# Minibinder variants against a DUF4440 domain-containing protein

The target was a DUF4440 domain-containing protein from Lewinellaceae.

Target sequence: MLKKILLPAILLAATCACKNTTQPTSGPDPQPTTTPAQDQAAAQQLIQDIFDNVWSGTDTSYVSRYQTEDFVLLEHGEIWTNDTIRNYQLRKLANARPDQDRRLNSFDFFRAEQNGDEIWMAYHNRGHWVNTEGDTTFSMGWLESAVAKRYEEGWKLRMMHSTRLPR

Starting binder sequence: EPGYLKRIEKAKSFDEALDEMEKVIRELQEEGLETGLPSLAIAEMYDAYRYAKSATKLTEEEAQKVKDLFEKLLEEFEKEISQ

This is the structural model for those sequences.
């Protein structure tokens, strides 16, 4: 503060601050565009959110929140639709116990490619099931690929292909 | 039928039944990769197995219900693949 503020230079600083600065795409948007890195992070977070809320949960409203209406999962020679997944969640809810384990997934994304509003990803997916005592009682791994697309309401997953790892 | 239901039915204890359930699931998954067996039914069988495996305590009645559920899912699965 001290010196510069004391001088009316602040008026000049204000104008310089705007500098139109920078303008790499300082376009008018509040952010109609994001950087590729931000988009990739959002798509990776989408994958995490899907496993946390769809596969690890029983609230069927998350399916349409994160997955497009025409979403398909290619799983072990089957096509799983959003209806398939919601029905699976409802059966889990019907059989849930107070001491039900919980599923925790982690990911290692080793490929991503963005083309406009779509991002193709490939990743390792590792699941751990933890009981109420904090012990991991089961684990499983997959190799997966997925396509996410940006919509006005956020990124949604259009498809996933999943193959189970031997261990 | 490879006798999967019989293996589970013959188990002498619930712990033994759980071991057989896990083995059956693994065998079906390996077979399914080559034959296109329904993975949703296998996922549901895994859920029943994990439910029982992760529980800190099961009464004998609860254990029997889990075993019955797994056998029912396996029967439904076998019926589906024979169509």
């Amino acid at each position: 503060m001290l010196k510069k503020i004391l001088l009316p230079a602040i008026l000049l600083a204000a104008t310089c601050a705007c500098k139109n600065t920078t303008q790499p795409t300082s376009g008018p948007d509040p952010q109609p565009t994001t950087t590729p890195a931000q988009d990739q992070a959002a798509a990776q977070q989408l994958i995490q959110d899907i496993f946390d809320n769809v596969w690890s949960g029983t609230d069927t409203s998350y399916v349409s929140r994160y997955q497009t209406e025409d979403f398909v999962l290619l799983e072990h020679g089957e096509i799983w639709t959003n209806d398939t997944i919601r029905n699976y969640q409802l059966r889990k809810l019907a059989n849930a116990r107070p001491d039900q384990d919980r599923r925790l997934n982690s990911f290692d994304f080793f490929r991503a490619e963005q083309n406009g509003d779509e991002i193709w990803m490939a990743y390792h997916n590792r699941g751990h099931w933890v009981n109420t005592e904090g012990d991991t009682t089961f684990s499983m791994g997959w190799l997966e690929s997925a396509v996410a697309k940006r919509y006005e309401e956020g990124w949604k997953l259009r498809m996933m292909h999943s193959t189970r790892l031997p261990r | 039928e490879p006798g999967y239901l019989k293996r589970i039915e013959k188990a002498k204890s619930f712990d033994e039944a759980l071991d057989e359930m896990e083995k059956v699931i693994r065998e079906l998954q390996e077979e399914g990769l080559e034959t296109g067996l329904p993975s949703l039914a296998i996922a549901e069988m895994y859920d029943a197995y994990r439910y029982a495996k992760s529980a800190t305590k099961l009464t004998e009645e609860e254990a029997q219900k889990v075993k019955d559920l797994f056998e029912k899912l396996l029967e439904e699965f076998e019926k589906e693949i024979s169509q």

All structures and binding outcomes below were computed, not measured.

## Gln29Ser and Arg50His

Binder Gln29 (helix 2) and Arg50 (helix 3) had no assignable contacts, because the starting design could not be docked reliably. The Gln29Ser/Arg50His variant was predicted to perform worse than this parent sequence. Its placement was also uncertain, leaving the decline unexplained.

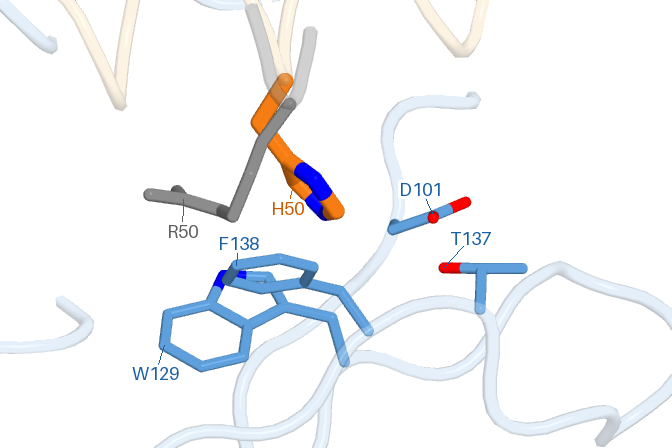
Arg50His near target Asp101, Trp129, Thr137 and Phe138, with the old side chain gray, the new one orange and target residues blue. Each close-up shows one of several predicted models, with close polar atoms joined by dashes; the discussion ignores those that don't recur across predictions.

## Glu34Lys and Tyr46Phe

Binder Glu34 (helix 2) and Tyr46 (helix 3) likewise had no defined partners. Glu34Lys with Tyr46Phe was classified as strongly affinity-enhancing in the prediction and became the parent sequence. Phe46 lay against target Trp129, Phe138 and Met140, while Lys34 made no persistent contact. Removing a hydroxyl may have suited this hydrophobic patch, although neither mutation was tested alone.

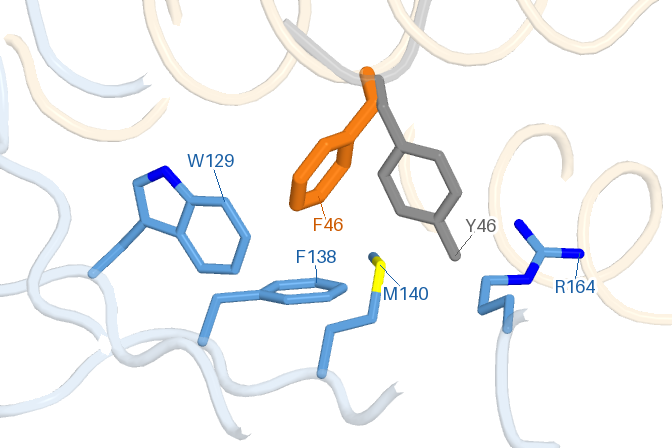
Tyr46Phe beside target Trp129, Phe138, Met140 and Arg164.

## Leu33Val, Tyr49Met and Arg50Met

Binder Leu33 (helix 2) contacted target Arg164 and Pro166. In helix 3, Tyr49 met target Phe138, and Arg50 lay against target Trp129 and formed a salt bridge with Asp101. Engineered into the parent sequence, the three mutations greatly loosened predicted binding. No reliable complex remained, possibly because an aromatic contact and a charge pair were removed together.

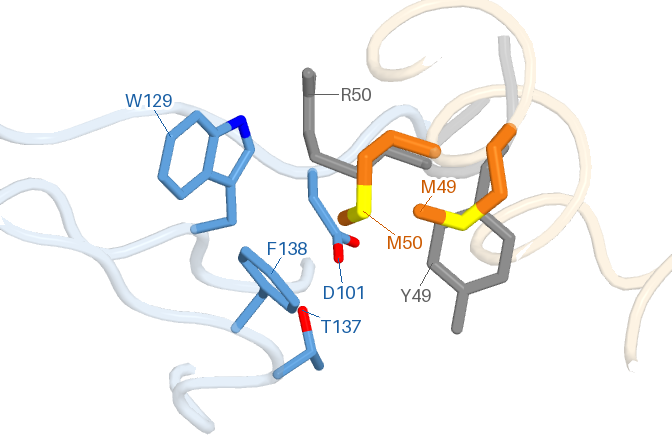
Arg50Met and Tyr49Met near target Asp101, Trp129, Thr137 and Phe138.

## Leu33Asp and Ala55Tyr

Binder Leu33 rested against target Arg164 and Pro166, while Ala55 (helix 3) grazed target Arg97 and Asp99. After Leu33Asp and Ala55Tyr, modelled binding moved neither up nor down, and the parent sequence was kept. Asp33 formed a salt bridge with target Arg164, Tyr55 found no lasting partner, and binder Thr56 lost its hydrogen bonds to target Asp99. Gains and losses may have cancelled.

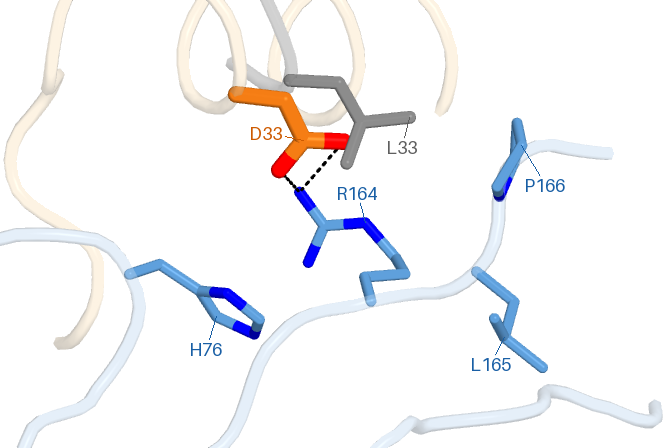
Leu33Asp near target His76, Arg164, Leu165 and Pro166.

## Leu58Gly and Glu62Met

Binder Leu58, in a loop, brushed target Arg97, which formed a salt bridge with binder Glu62 (helix 4). The Leu58Gly/Glu62Met variant was predicted to perform worse than the parent sequence. The binder shifted, Gly58 made no stable contact, and Met62 only skimmed target Arg97. Loss of the charge pair or a more flexible loop could have been responsible.

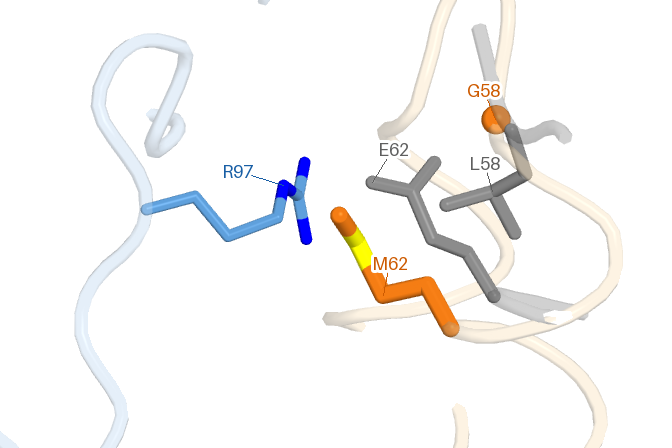
Glu62Met and Leu58Gly near target Arg97, with the old binder superposed on the new pose.

## Asp47Arg

Binder Asp47 (helix 3) lay against target Tyr88 and hydrogen-bonded to it. Asp47Arg was classified computationally as strongly affinity-reducing. The variant could not be placed reliably, suggesting that a long, positive side chain was a poor substitute for a compact hydrogen-bond acceptor.

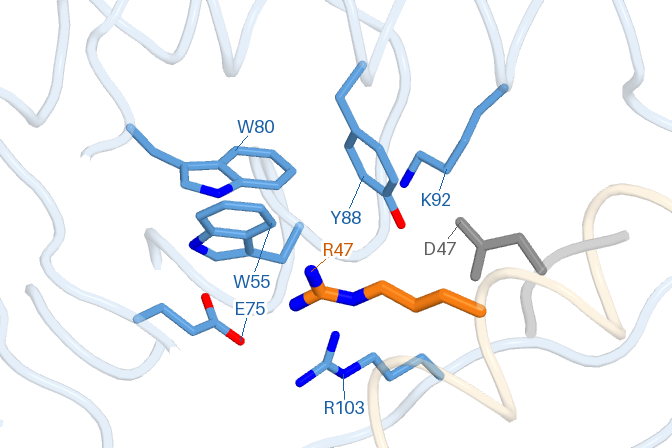
Asp47Arg among target Trp55, Glu75, Trp80, Tyr88, Lys92 and Arg103.

## Asp15Glu, Ala52Gly and Lys53Arg

Binder Asp15 (helix 2), Ala52 and Lys53 (both helix 3) had no consistent target contacts. Introduced together, Asp15Glu, Ala52Gly and Lys53Arg greatly tightened predicted binding and were carried forward. The new residues also lacked stable contacts, but the binder shifted: its Tyr4 and Leu5 gained backbone hydrogen bonds to target Asn95, while its Gln29 and Leu33 left target Arg164. The benefit appeared indirect and could not be assigned to one mutation.

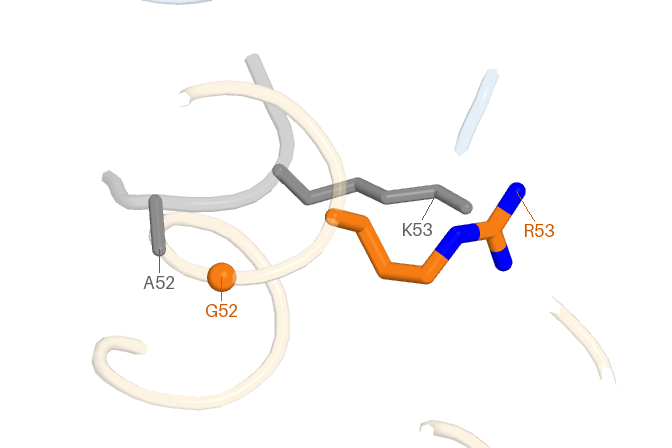
Lys53Arg and Ala52Gly, with no target residue close enough to draw.

## Ala43Gly

Binder Ala43 (helix 3) made only light contact with target Trp80 and Tyr88. With Ala43Gly, computed binding fell sharply relative to the parent sequence. No dependable binding mode remained. Glycine may have destabilized the helix or left a gap beside the two rings.

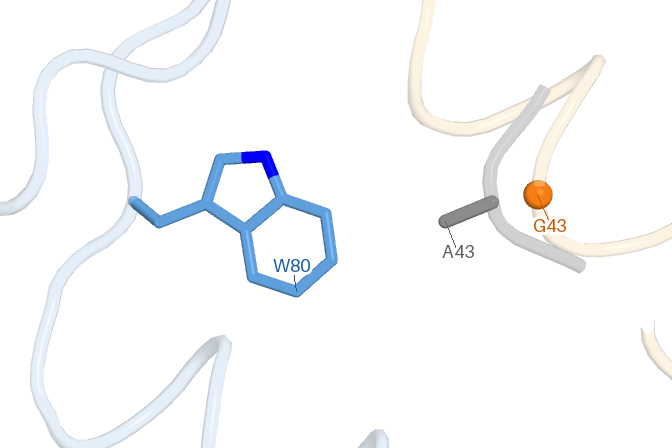
Ala43Gly beside target Trp80.

## Lys6Thr and Leu37Tyr

Binder Lys6 (helix 1) contacted target Asn95 and hydrogen-bonded to the Ala96 backbone, while binder loop residue Leu37 met target Glu78. The Lys6Thr/Leu37Tyr variant was predicted to perform on par with the parent sequence and was not retained. Thr6 only grazed target Asn95, whereas Tyr37 reached both target Glu78 and Trp80, perhaps offsetting that loss.

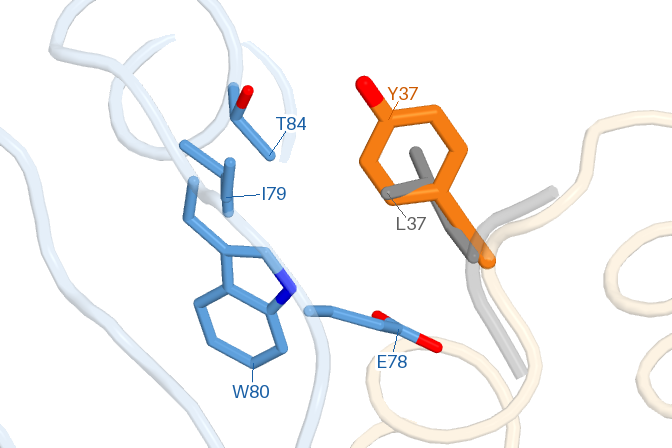
Leu37Tyr near target Glu78, Ile79, Trp80 and Thr84.

## Tyr4Leu

Binder Tyr4 (helix 1) hydrogen-bonded through its backbone to target Asn95. The prediction classed Tyr4Leu as strongly affinity-reducing. The binder moved, Leu4 held no contact, and binder Leu5 and Lys6 lost their hold on target Asn95. Although the original bond used the backbone, the side chain probably helped position this end of the helix.

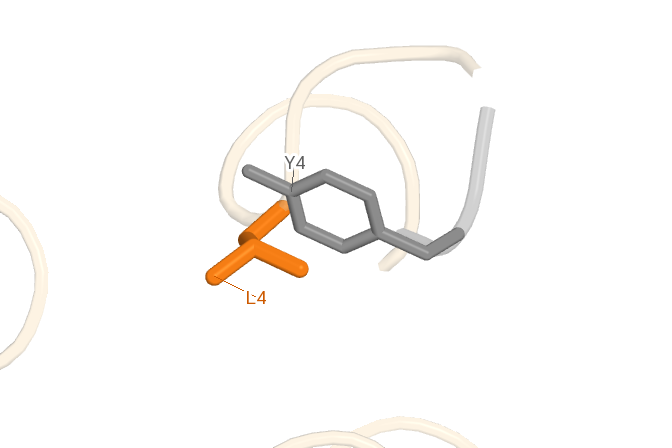
Tyr4Leu, with the old binder superposed on the new pose and no target residue close enough to draw.

## Arg50Leu

Binder Arg50 paired with target Asp101 and lay against Trp129 and Phe138. Placed in the parent sequence, Arg50Leu greatly loosened modelled binding. Leu50 still touched target Asp101 and Trp129 but could form no salt bridge. Nonpolar contact alone seemed insufficient beside the carboxylate.

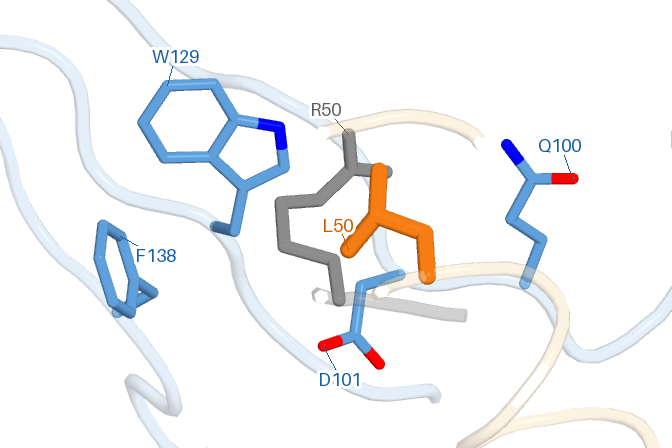
Arg50Leu near target Gln100, Asp101, Trp129 and Phe138.

## Tyr4Phe

Binder Tyr4, with its backbone bond to target Asn95, was next changed to phenylalanine. Modelled binding moved neither up nor down, and tyrosine was kept. Phe4 preserved the bond and also lay against target Asn95. Together with Tyr4Leu, this suggested that the ring mattered and the hydroxyl was dispensable.

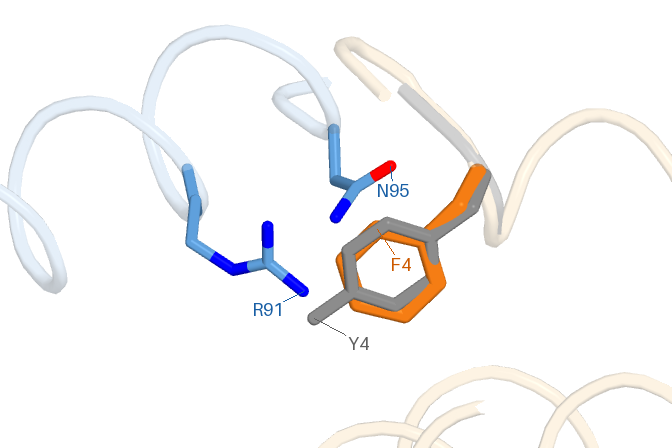
Tyr4Phe beside target Arg91 and Asn95.

## Ser39Arg

Binder Ser39, near the start of helix 3, hydrogen-bonded to target Glu78 and the His76 backbone. The Ser39Arg variant was predicted to perform better than the parent sequence and replaced it. Arg39 kept the bond to the target His76 backbone and its own backbone bond to target Glu78, lost the side-chain bond to that glutamate, and lay along both residues. Elsewhere, binder Glu31 gained a salt bridge with target Arg91. These additions may have outweighed repulsion from nearby target Arg164.

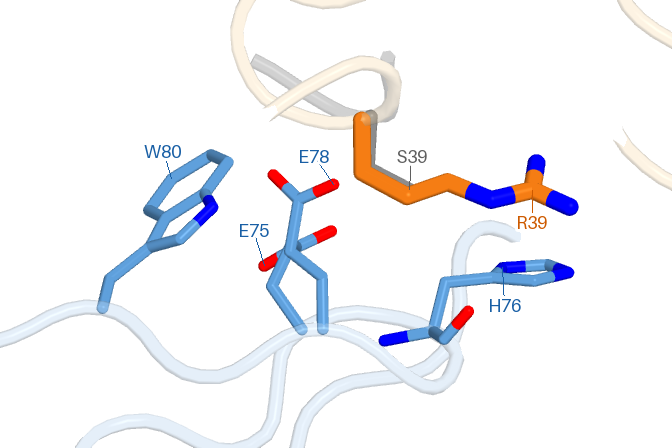
Ser39Arg near target Glu75, His76, Glu78 and Trp80.

## Arg50Ile and Leu74Gln

Binder Arg50 still engaged target Asp101, Trp129 and Phe138, while binder Leu74 (helix 4) brushed target Arg164. Arg50Ile with Leu74Gln was classified as strongly affinity-reducing in the prediction. Ile50 touched the same three residues without the salt bridge, and Gln74 remained marginal. The resemblance to Arg50Leu implicated the lost charge, though Leu74Gln may have contributed.

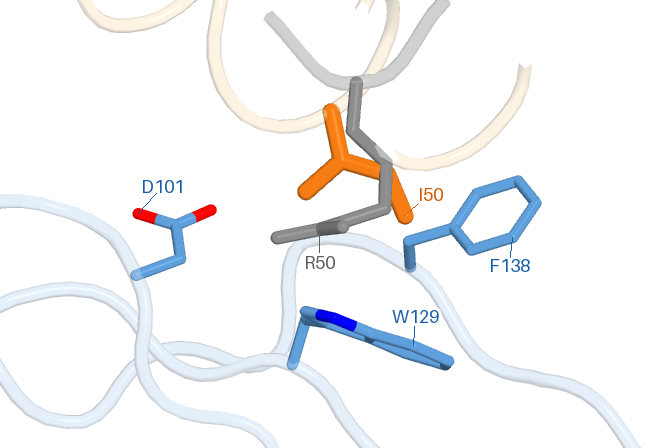
Arg50Ile beside target Asp101, Trp129 and Phe138.

## Pro38Arg

Binder Pro38, at the start of helix 3, lightly touched target Glu78. Engineered into the parent sequence, Pro38Arg greatly loosened predicted binding, and the complex became uncertain. So faint a contact did not explain this; proline may instead have shaped the entry into the helix.

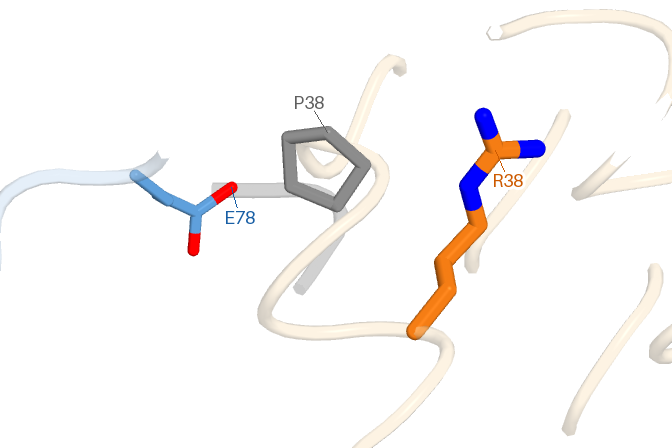
Pro38Arg near target Glu78, with the variant superposed on the earlier design's pose.

## Leu5Pro and Asp47Thr

Binder Leu5 (helix 1) lay against target Asn95 and bonded to it through the backbone, while binder Asp47 engaged target Tyr88. After Leu5Pro and Asp47Thr, computed binding dropped steeply. Pro5 touched target Asn95 and Arg97 but lost the backbone bond, consistent with proline's lack of an amide hydrogen. Thr47 still hydrogen-bonded to target Tyr88 but no longer rested against it. Either mutation could have caused the decline.

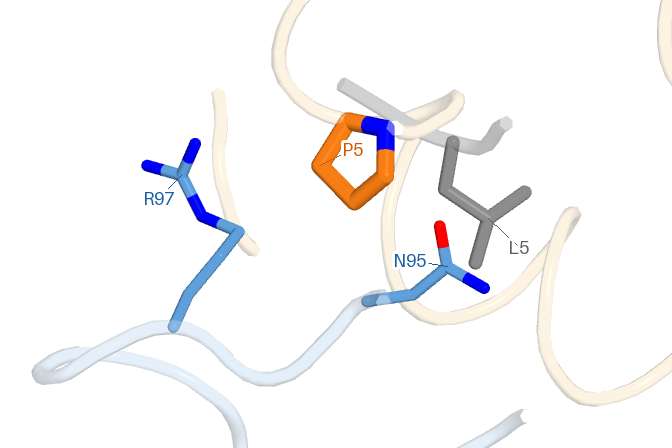
Leu5Pro near target Asn95 and Arg97, with the old binder superposed on the new pose.

## Final design and target preferences

The best design carried Asp15Glu, Glu34Lys, Ser39Arg, Tyr46Phe, Ala52Gly and Lys53Arg. It was predicted to bind far better than the starting sequence, through a confidently modelled interface.

Final binder sequence: EPGYLKRIEKAKSFEEALDEMEKVIRELQEEGLKTGLPRLAIAEMFDAYRYGRSATKLTEEEAQKVKDLFEKLLEEFEKEISQ

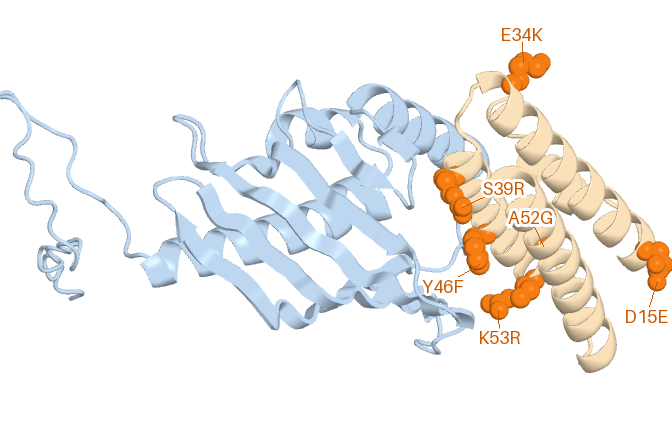
The final complex, with the target pale blue, the binder pale orange and side chains that differ from the start as orange spheres.

Binder helix 3 carried most of the interface. The predictions favored Arg50 for its charge pairing with target Asp101 and its contact with Trp129 and Phe138. The best design also presented aromatic binder residues, Phe46 and Tyr49, to the hydrophobic patch around target Phe138 and Met140. Asp47 suited target Tyr88, and arginine was preferred to serine at binder position 39, beside target His76 and Glu78.

In helix 1, the predictions favored an aromatic residue at position 4 and backbone hydrogen bonds to target Asn95. Acidic binder residues added salt bridges, Glu31 and Glu44 with target Arg91 and the binder's own Glu78 with target Arg164, although these positions were not varied.

The predictions argued against nonpolar replacements for binder Arg50, arginine at positions 38 or 47, glycine at 43 and leucine at 4. They also disfavored Leu5Pro with Asp47Thr and Leu58Gly with Glu62Met, each tested only as a pair. Light contact did not make a position safe to change: binder Pro38 and Ala43 hardly reached the target, yet mutating either greatly weakened predicted binding.